# An antibody Fv against a bacterial UPF0235 protein

Let's begin with an arginine. It sits on a strand of our target, the bacterial UPF0235 protein UR66_C0005G0007, and it offers a binder a positive charge to pair with, a long side chain to lean against, and partners for hydrogen bonds.

Here is the target: MRIYARVIARSSRNEIKKMGEGDYKIKVTAPPVDGEANEMLIKILAKYFGVAKNAVNIVGGKSAKIKMIDILK

And here is our starting antibody Fv: VH: EVQLVQSGAEVKKPGSSVKVSCKASGYTFTDYYMHWVRQAPGQGLEWIGEIIPEDGKTKYNQKFKDRATLTVDKSTSTAYMELSSLRSEDTAVYYCAREKLDEIILMLDVWGQGTLVTVSS VL: DIQMTQSPSSVSASVGDRVTITCKASQSIRNFLAWYQQKPGKSPKLLIYKVGNLASGVPSRFSDSGSGTDFTLTISSLQPEDFATYFCQQGLELYLTFGGGTKVEIK

The predicted pose of the binder on its target:
Amino acid sequence: MRIYARVIARSSRNEIKKMGEGDYKIKVTAPPVDGEANEMLIKILAKYFGVAKNAVNIVGGKSAKIKMIDILK
Amino acid sequence: EVQLVQSGAEVKKPGSSVKVSCKASGYTFTDYYMHWVRQAPGQGLEWIGEIIPEDGKTKYNQKFKDRATLTVDKSTSTAYMELSSLRSEDTAVYYCAREKLDEIILMLDVWGQGTLVTVSS
Amino acid sequence: DIQMTQSPSSVSASVGDRVTITCKASQSIRNFLAWYQQKPGKSPKLLIYKVGNLASGVPSRFSDSGSGTDFTLTISSLQPEDFATYFCQQGLELYLTFGGGTKVEIK
């Protein structure tokens, strides 16, 4: 399935909120995008959807505020 | 009432700089992102950049990154846009505009009244 | 950057007319679109966002539709206060881009 996530970096804690069908707002404690935030995002999403990390693929917007993500369930 | 009130019109010579202010009221300044957008006479809207008031981090449209500087003063809830090395094609109305963080879409829900900057020899 | 192409550039219409404005994105933006209304000498005002969500105080005669790359704004029965310029905006990528605008004028 495909989801869209707005990612807010350098948050005080990790947090995920469903904003609608396929739409999520995600706070991560890691610094802004380009690696560390994306790795933490994958961990959060894998846990939230109950899948392996390799089932979570950022397919668009890797350096953007809004990321397009495929989840294989 | 949520308001963004901008500084008055400016007339500038080519090669000079301009600094436009945008004072926010009626909301918590650091809970929203601030954007700057310009509109040349008879033209559409052109995004200049974004500033995050809580930490001062900026992102710029590549076209403007060498000439535009966005800053904030949290103590006065005021955002600033400075544009240097002005040219006649920089003649435009400059807007500040607020983005809400409680929506996933990047959208601008409150706009300042605009500041006309005229660059003429 | 995602380019937004808006048409027509202008429309002459009468009060009570149905007006349709189109907006096309250079790549898919799903439904991450915003519409703005700008009256002469005024700043833009948020009208509709994320397809189907009217901003506060916006009358129900305004609606939009579309997904992916092709979008429309519809004014079902044009009123005197609706004569303005309308802009679409993609809200997916931070380098925000706007359509060229559509001026709705009195016929």

Every structure and outcome we discuss comes from computed predictions of the interface, and none from measurement. Binder residues carry HC or LC for heavy or light chain, while those without a prefix belong to the target. Numbering is sequential along each chain, with no antibody scheme.

Our arginine is R6, and CDR-H3 lies against it. Nearby strand positions supply Y4, D23, K25 and I66, while loops present R10 and K65. We compare each variant with the baseline, meaning the best design so far.

## The strands around R6 and D23

Trial 1 is LC K50S, in CDR-L2: probably a neutral change for predicted binding. The lysine forms a salt bridge with D23, whereas serine finds no lasting partner. Meanwhile HC I104 trades its contacts with Y4 and A5 for one with M19. The bridge seems dispensable, perhaps because LC R30 also pairs with D23. We keep the baseline.

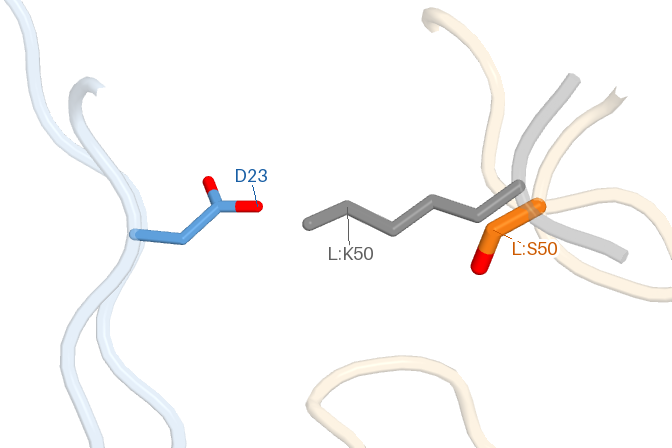
LC K50S is shown beside target D23, with the old side chain in gray, the new one in orange and the target in blue. Throughout, dashed lines are the polar contacts of just the one model drawn; the description keeps to bonds found in a majority of the models.

Trial 2 installs HC E99Q in CDR-H3, and the binder is predicted to prove far inferior. Glutamate here makes a salt bridge with R6. Glutamine has nearly the same shape without the charge, and the variant cannot be placed reliably on the target. We infer that the charge matters, and the glutamate stays.

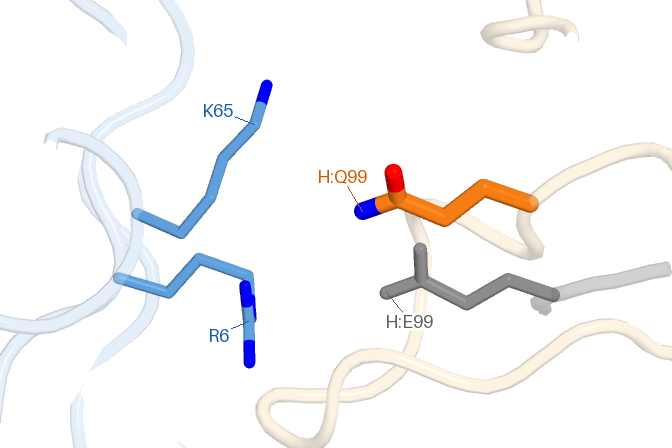
HC E99Q is shown with target R6 and K65.

In the simulated complex of trial 3, the HC L101Q variant is predicted to bind about as favorably as the baseline. Leucine and glutamine both make a backbone hydrogen bond to K25 from this CDR-H3 position. A main-chain contact can survive a change from greasy to polar, which may explain the tie. Leucine stays.

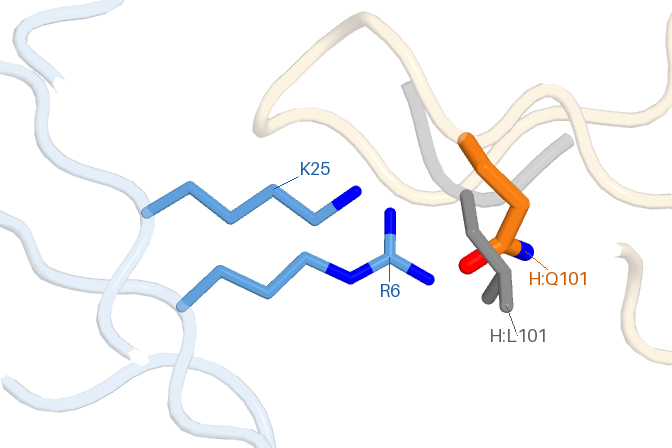
HC L101Q appears alongside target R6 and K25.

Trial 4 combines HC K100D with LC K50Q, and judged against the baseline, the pair confers improved predicted binding. HC position 100, in CDR-H3, only grazes R6 as either lysine or aspartate. LC Q50 replaces the salt bridge to D23 with a hydrogen bond. Turning a positive charge negative near an arginine plausibly helps, but we cannot separate the two swaps. Both enter the baseline.

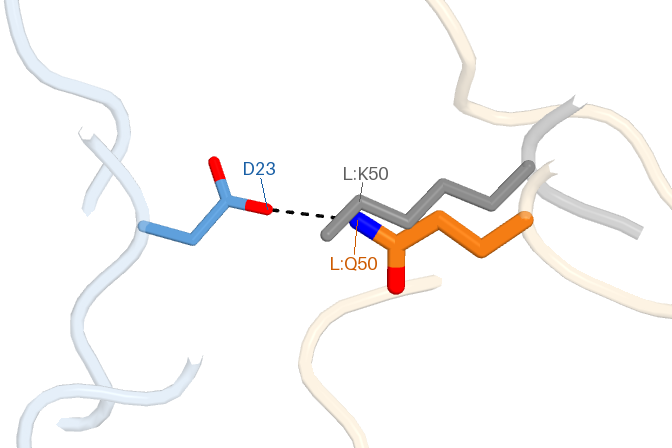
LC K50Q is drawn next to target D23.

Trial 5 is HC E99D plus HC I104R, both in CDR-H3: probably a far worse binder, the prediction says. Beforehand, HC E99 pairs with R6 and HC I104 nestles against Y4, A5, R6 and D23. Afterward, we have no trustworthy arrangement to inspect. The shorter acid might fall short, or the new arginine might crowd and repel R6. We take neither forward.

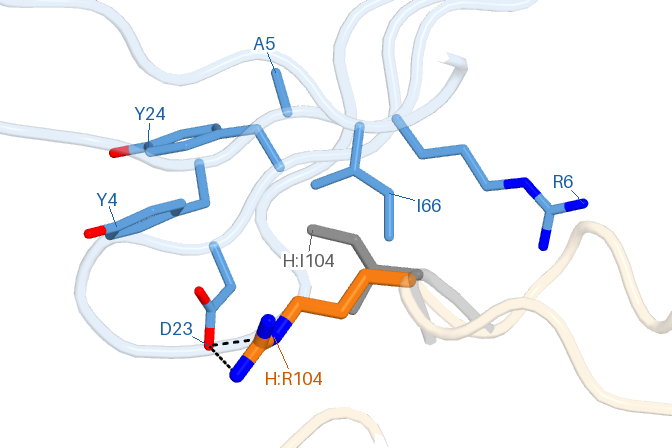
HC I104R is shown among target Y4, A5, R6, D23, Y24 and I66.

## CDR-H3 and the patch at K65 and I66

With HC Y33D and HC D102P installed in trial 6, we expect a far inferior binder. The CDR-H1 tyrosine rests on K65 in the baseline, and the CDR-H3 aspartate brushes M19 and K25. The variant settles into no dependable binding mode. Losing the aromatic ring could hurt, as could forcing proline's restricted backbone into the loop. The baseline stands.

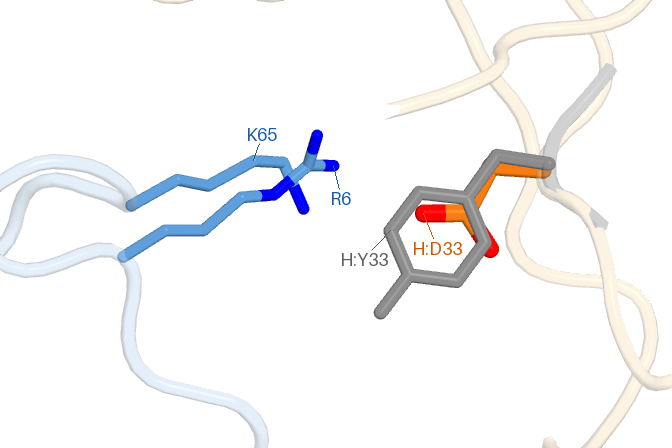
HC Y33D is shown near target R6 and K65, with the variant laid onto the earlier design's pose.

In the simulations for trial 7, the HC L101W variant is predicted to bind less favorably than the baseline. Tryptophan keeps the backbone hydrogen bond to K25 and adds packing against R6 and I8, while HC D100 gains a backbone hydrogen bond to R6. These contacts don't explain the decline, and they remind us that touching more of the target is no guarantee. We keep leucine.

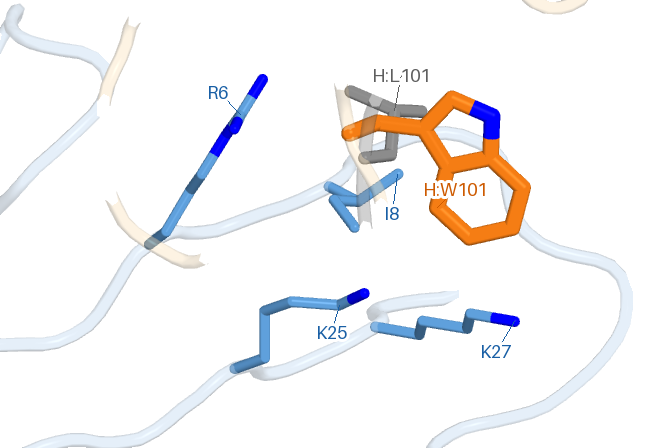
HC L101W appears with target R6, I8, K25 and K27.

Judged against the baseline, HC I105Y in trial 8 confers greatly diminished predicted binding. This CDR-H3 isoleucine makes only glancing contact with R6 and I66, yet with tyrosine the complex has no convincing geometry. Perhaps the ring is too bulky, or the branched isoleucine helps shape the loop. Isoleucine stays.

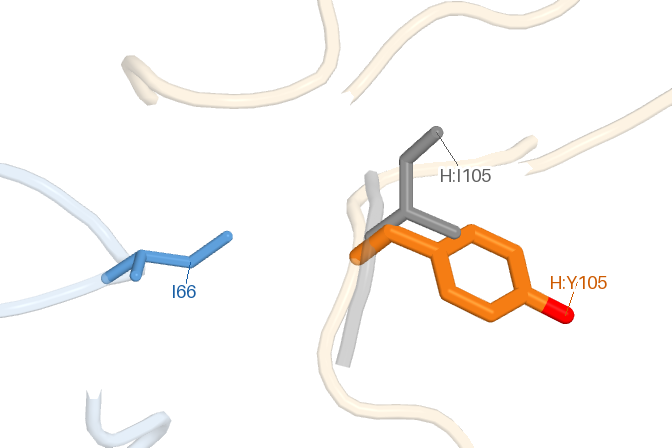
HC I105Y is drawn beside target I66.

Trial 9 is HC E99D alone: probably neutral for computed binding. Aspartate still bridges to R6. HC L106 picks up packing on R6, while HC Y33 loses its contact with K65. So either acid appears to serve here, where the neutral amide does not. This also points to HC I104R as the likely trouble in trial 5. The baseline keeps its glutamate.

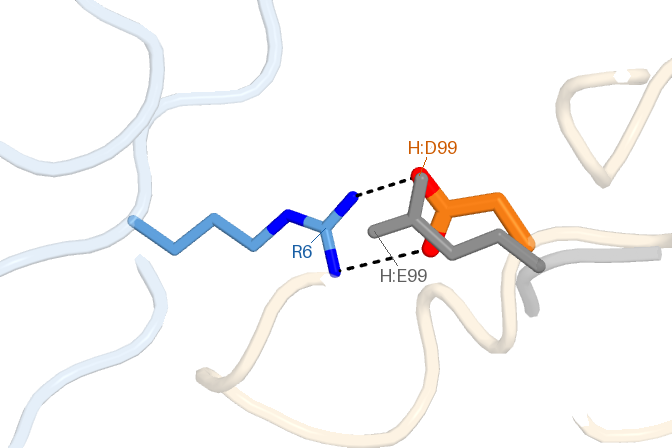
HC E99D is shown next to target R6.

With LC L92I installed in CDR-L3, trial 10 is predicted to give an inferior binder. Leucine lies snugly against Y4 and I66, but isoleucine hardly reaches them. The two have the same atoms, with isoleucine branching closer to the backbone, so this hydrophobic patch seems sensitive to shape. We stay with leucine.

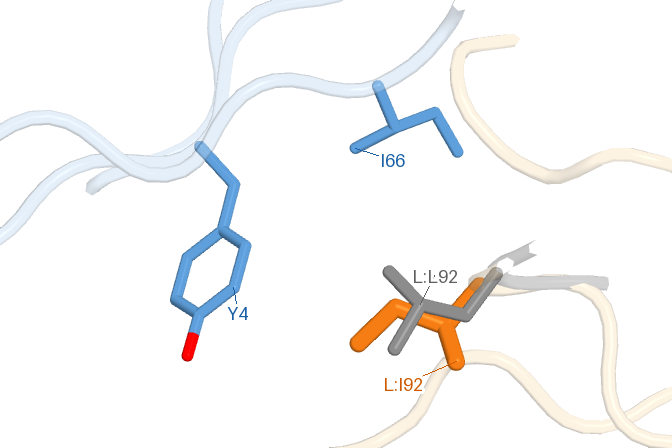
LC L92I appears alongside target Y4 and I66.

## CDR-H2 and the R10 loop

In simulations of trial 11, the HC I52D variant is predicted to bind far more favorably than the baseline. The CDR-H2 isoleucine merely skims K65, whereas aspartate forms a salt bridge with R10. Around it, HC E54 comes to rest on R10, HC E99 packs against K65, and HC D100 gains a backbone hydrogen bond to R6, although LC L92 lets go of I66. An acid presumably suits these basic surroundings better than an underused hydrophobic group. This becomes our baseline.

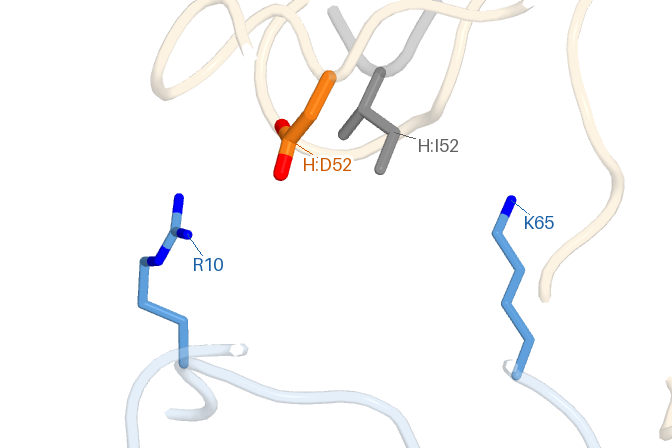
HC I52D is shown with target R10 and K65.

Trial 12 pairs HC Y33D with HC E54Y, and against that baseline they confer essentially no change in predicted binding. HC D33 exchanges the ring's packing on K65 for a salt bridge, and HC Y54 leans on R10 as the glutamate does. That casts suspicion on the proline in trial 6, though both the background and the partner swap differ. Neither swap is kept.

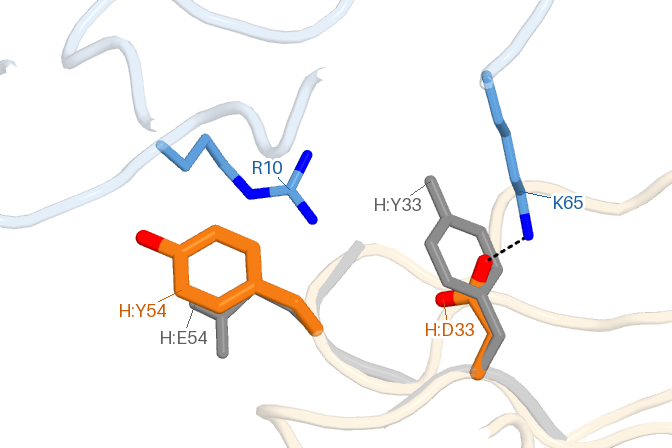
HC Y33D and HC E54Y are drawn with target R10 and K65.

Trial 13 is HC D52Q: by prediction, probably a worse binder. Glutamine holds no steady contact, so this position's bridge to R10 disappears. With it go the HC D55 bridge to R10, the packing of HC E54 on R10, and that of HC E99 on K65. Since aspartate outperforms both isoleucine and glutamine, polarity alone seems insufficient. We retain the short acid.

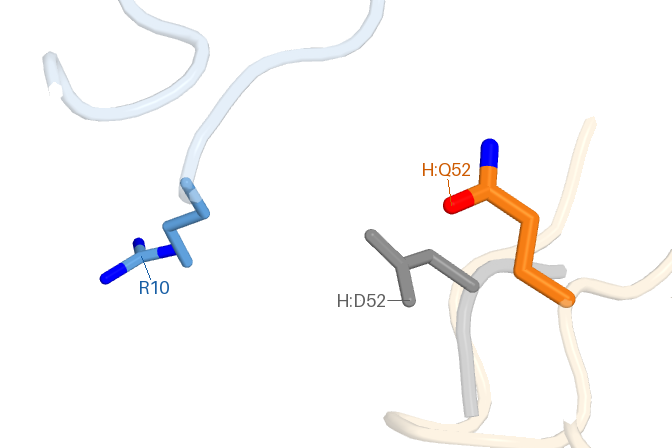
HC D52Q appears beside target R10.

## The CDR-H3 and CDR-L3 contacts

With HC I104L installed in trial 14, the binder is expected to prove inferior. Isoleucine covers Y4, A5, R6 and D23. Leucine keeps R6 and D23 but leaves Y4 and A5 for Y24. Over in CDR-H2, HC D52 and HC E54 both lose their hold on R10, suggesting that a small change in branching shifts how the whole Fv sits. Isoleucine remains.

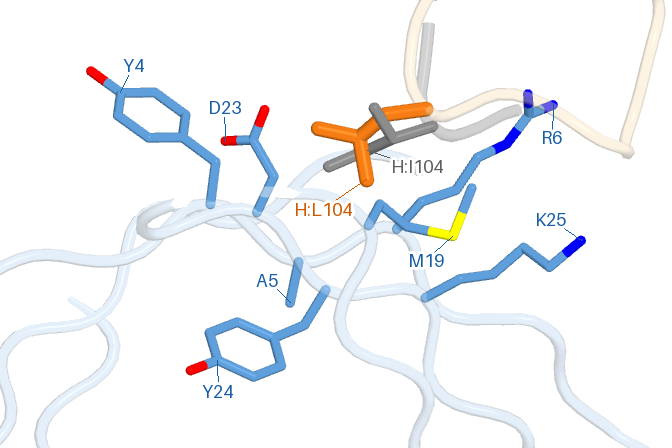
HC I104L is shown among target Y4, A5, R6, M19, D23, Y24 and K25.

In the simulations for trial 15, the HC I104P variant is predicted to bind far less favorably than the baseline. In place of isoleucine's fit against Y4, A5, R6 and D23, we get no reliable placement at all. Proline has less reach and lacks a backbone NH, so it may disturb both the packing and the loop's hydrogen bonds. The baseline is unchanged.

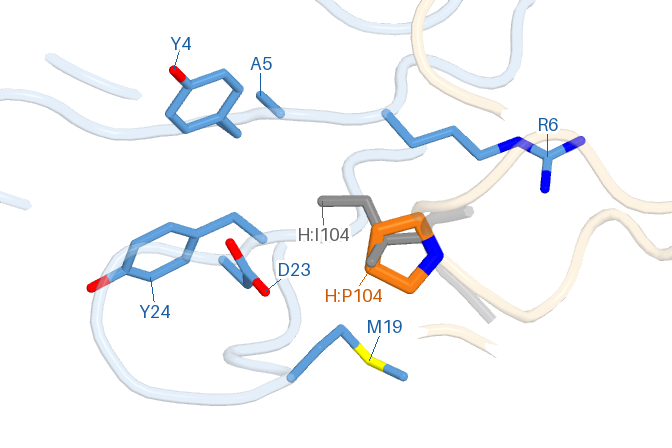
HC I104P is laid onto the earlier design's pose, with target Y4, A5, R6, M19, D23 and Y24.

Judged against the baseline, LC L94D in trial 16 confers improved predicted binding. In this background the CDR-L3 leucine scarcely meets K65. Aspartate sits against A64 and K65 and hydrogen bonds to the K65 backbone, while LC L92 regains I66. A small acceptor seems to suit this loop, since it can engage the main chain as leucine's side chain cannot. We carry the swap forward.

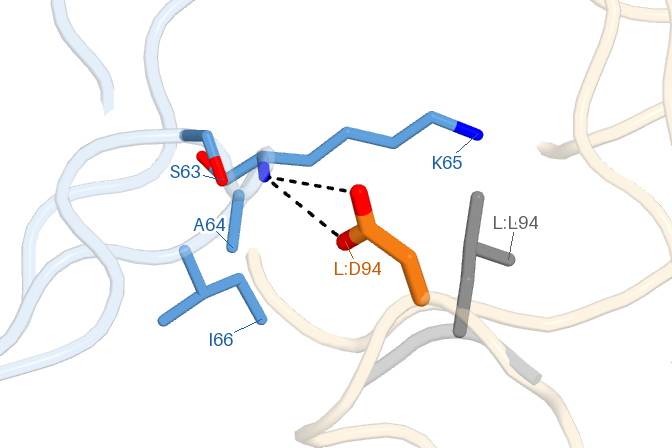
LC L94D is drawn with target S63, A64, K65 and I66.

## The whole interface

The best design overall carries HC I52D, HC K100D, LC K50Q and LC L94D. It is predicted to bind far better than the start, and its interface is modelled with confidence.

Here is its sequence: VH: EVQLVQSGAEVKKPGSSVKVSCKASGYTFTDYYMHWVRQAPGQGLEWIGEIDPEDGKTKYNQKFKDRATLTVDKSTSTAYMELSSLRSEDTAVYYCAREDLDEIILMLDVWGQGTLVTVSS VL: DIQMTQSPSSVSASVGDRVTITCKASQSIRNFLAWYQQKPGKSPKLLIYQVGNLASGVPSRFSDSGSGTDFTLTISSLQPEDFATYFCQQGLEDYLTFGGGTKVEIK

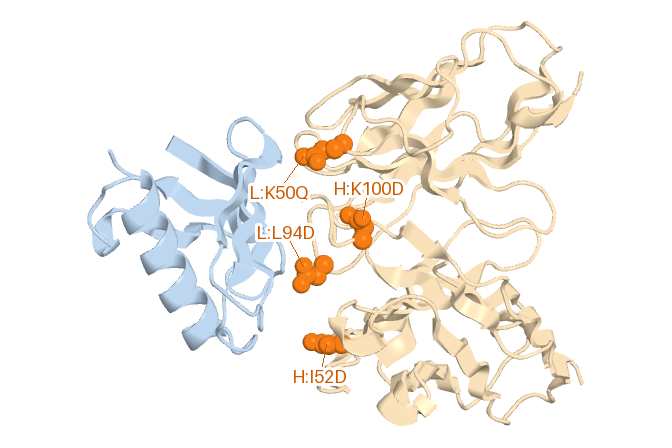
The whole final complex is shown with the target in pale blue, the binder in pale orange and the side chains that differ from the start as orange spheres.

So what does this target want? The predictions favor acids facing its basic residues. HC position 99 needs a carboxylate for R6, and either length serves. HC position 52 prefers aspartate, which joins HC D55 in bridging to R10. K65 pairs with HC E50 and HC E99, while aspartate at LC position 94 engages its backbone.

The predictions also favor closely fitted hydrophobic groups: isoleucine at HC position 104 against Y4, R6 and D23, and leucine at LC position 92, which shares Y4 and I66 with LC F32. CDR-H3 adds a run of backbone hydrogen bonds to R6 and K25. There is some latitude at LC position 50, and HC position 101 accepts glutamine.

What they advise us to avoid is a neutral amide at HC position 52 or 99, a large aromatic at HC position 101 or 105, and proline or, probably, arginine at HC position 104. At HC position 104 and LC position 92, even exchanging leucine and isoleucine costs predicted binding.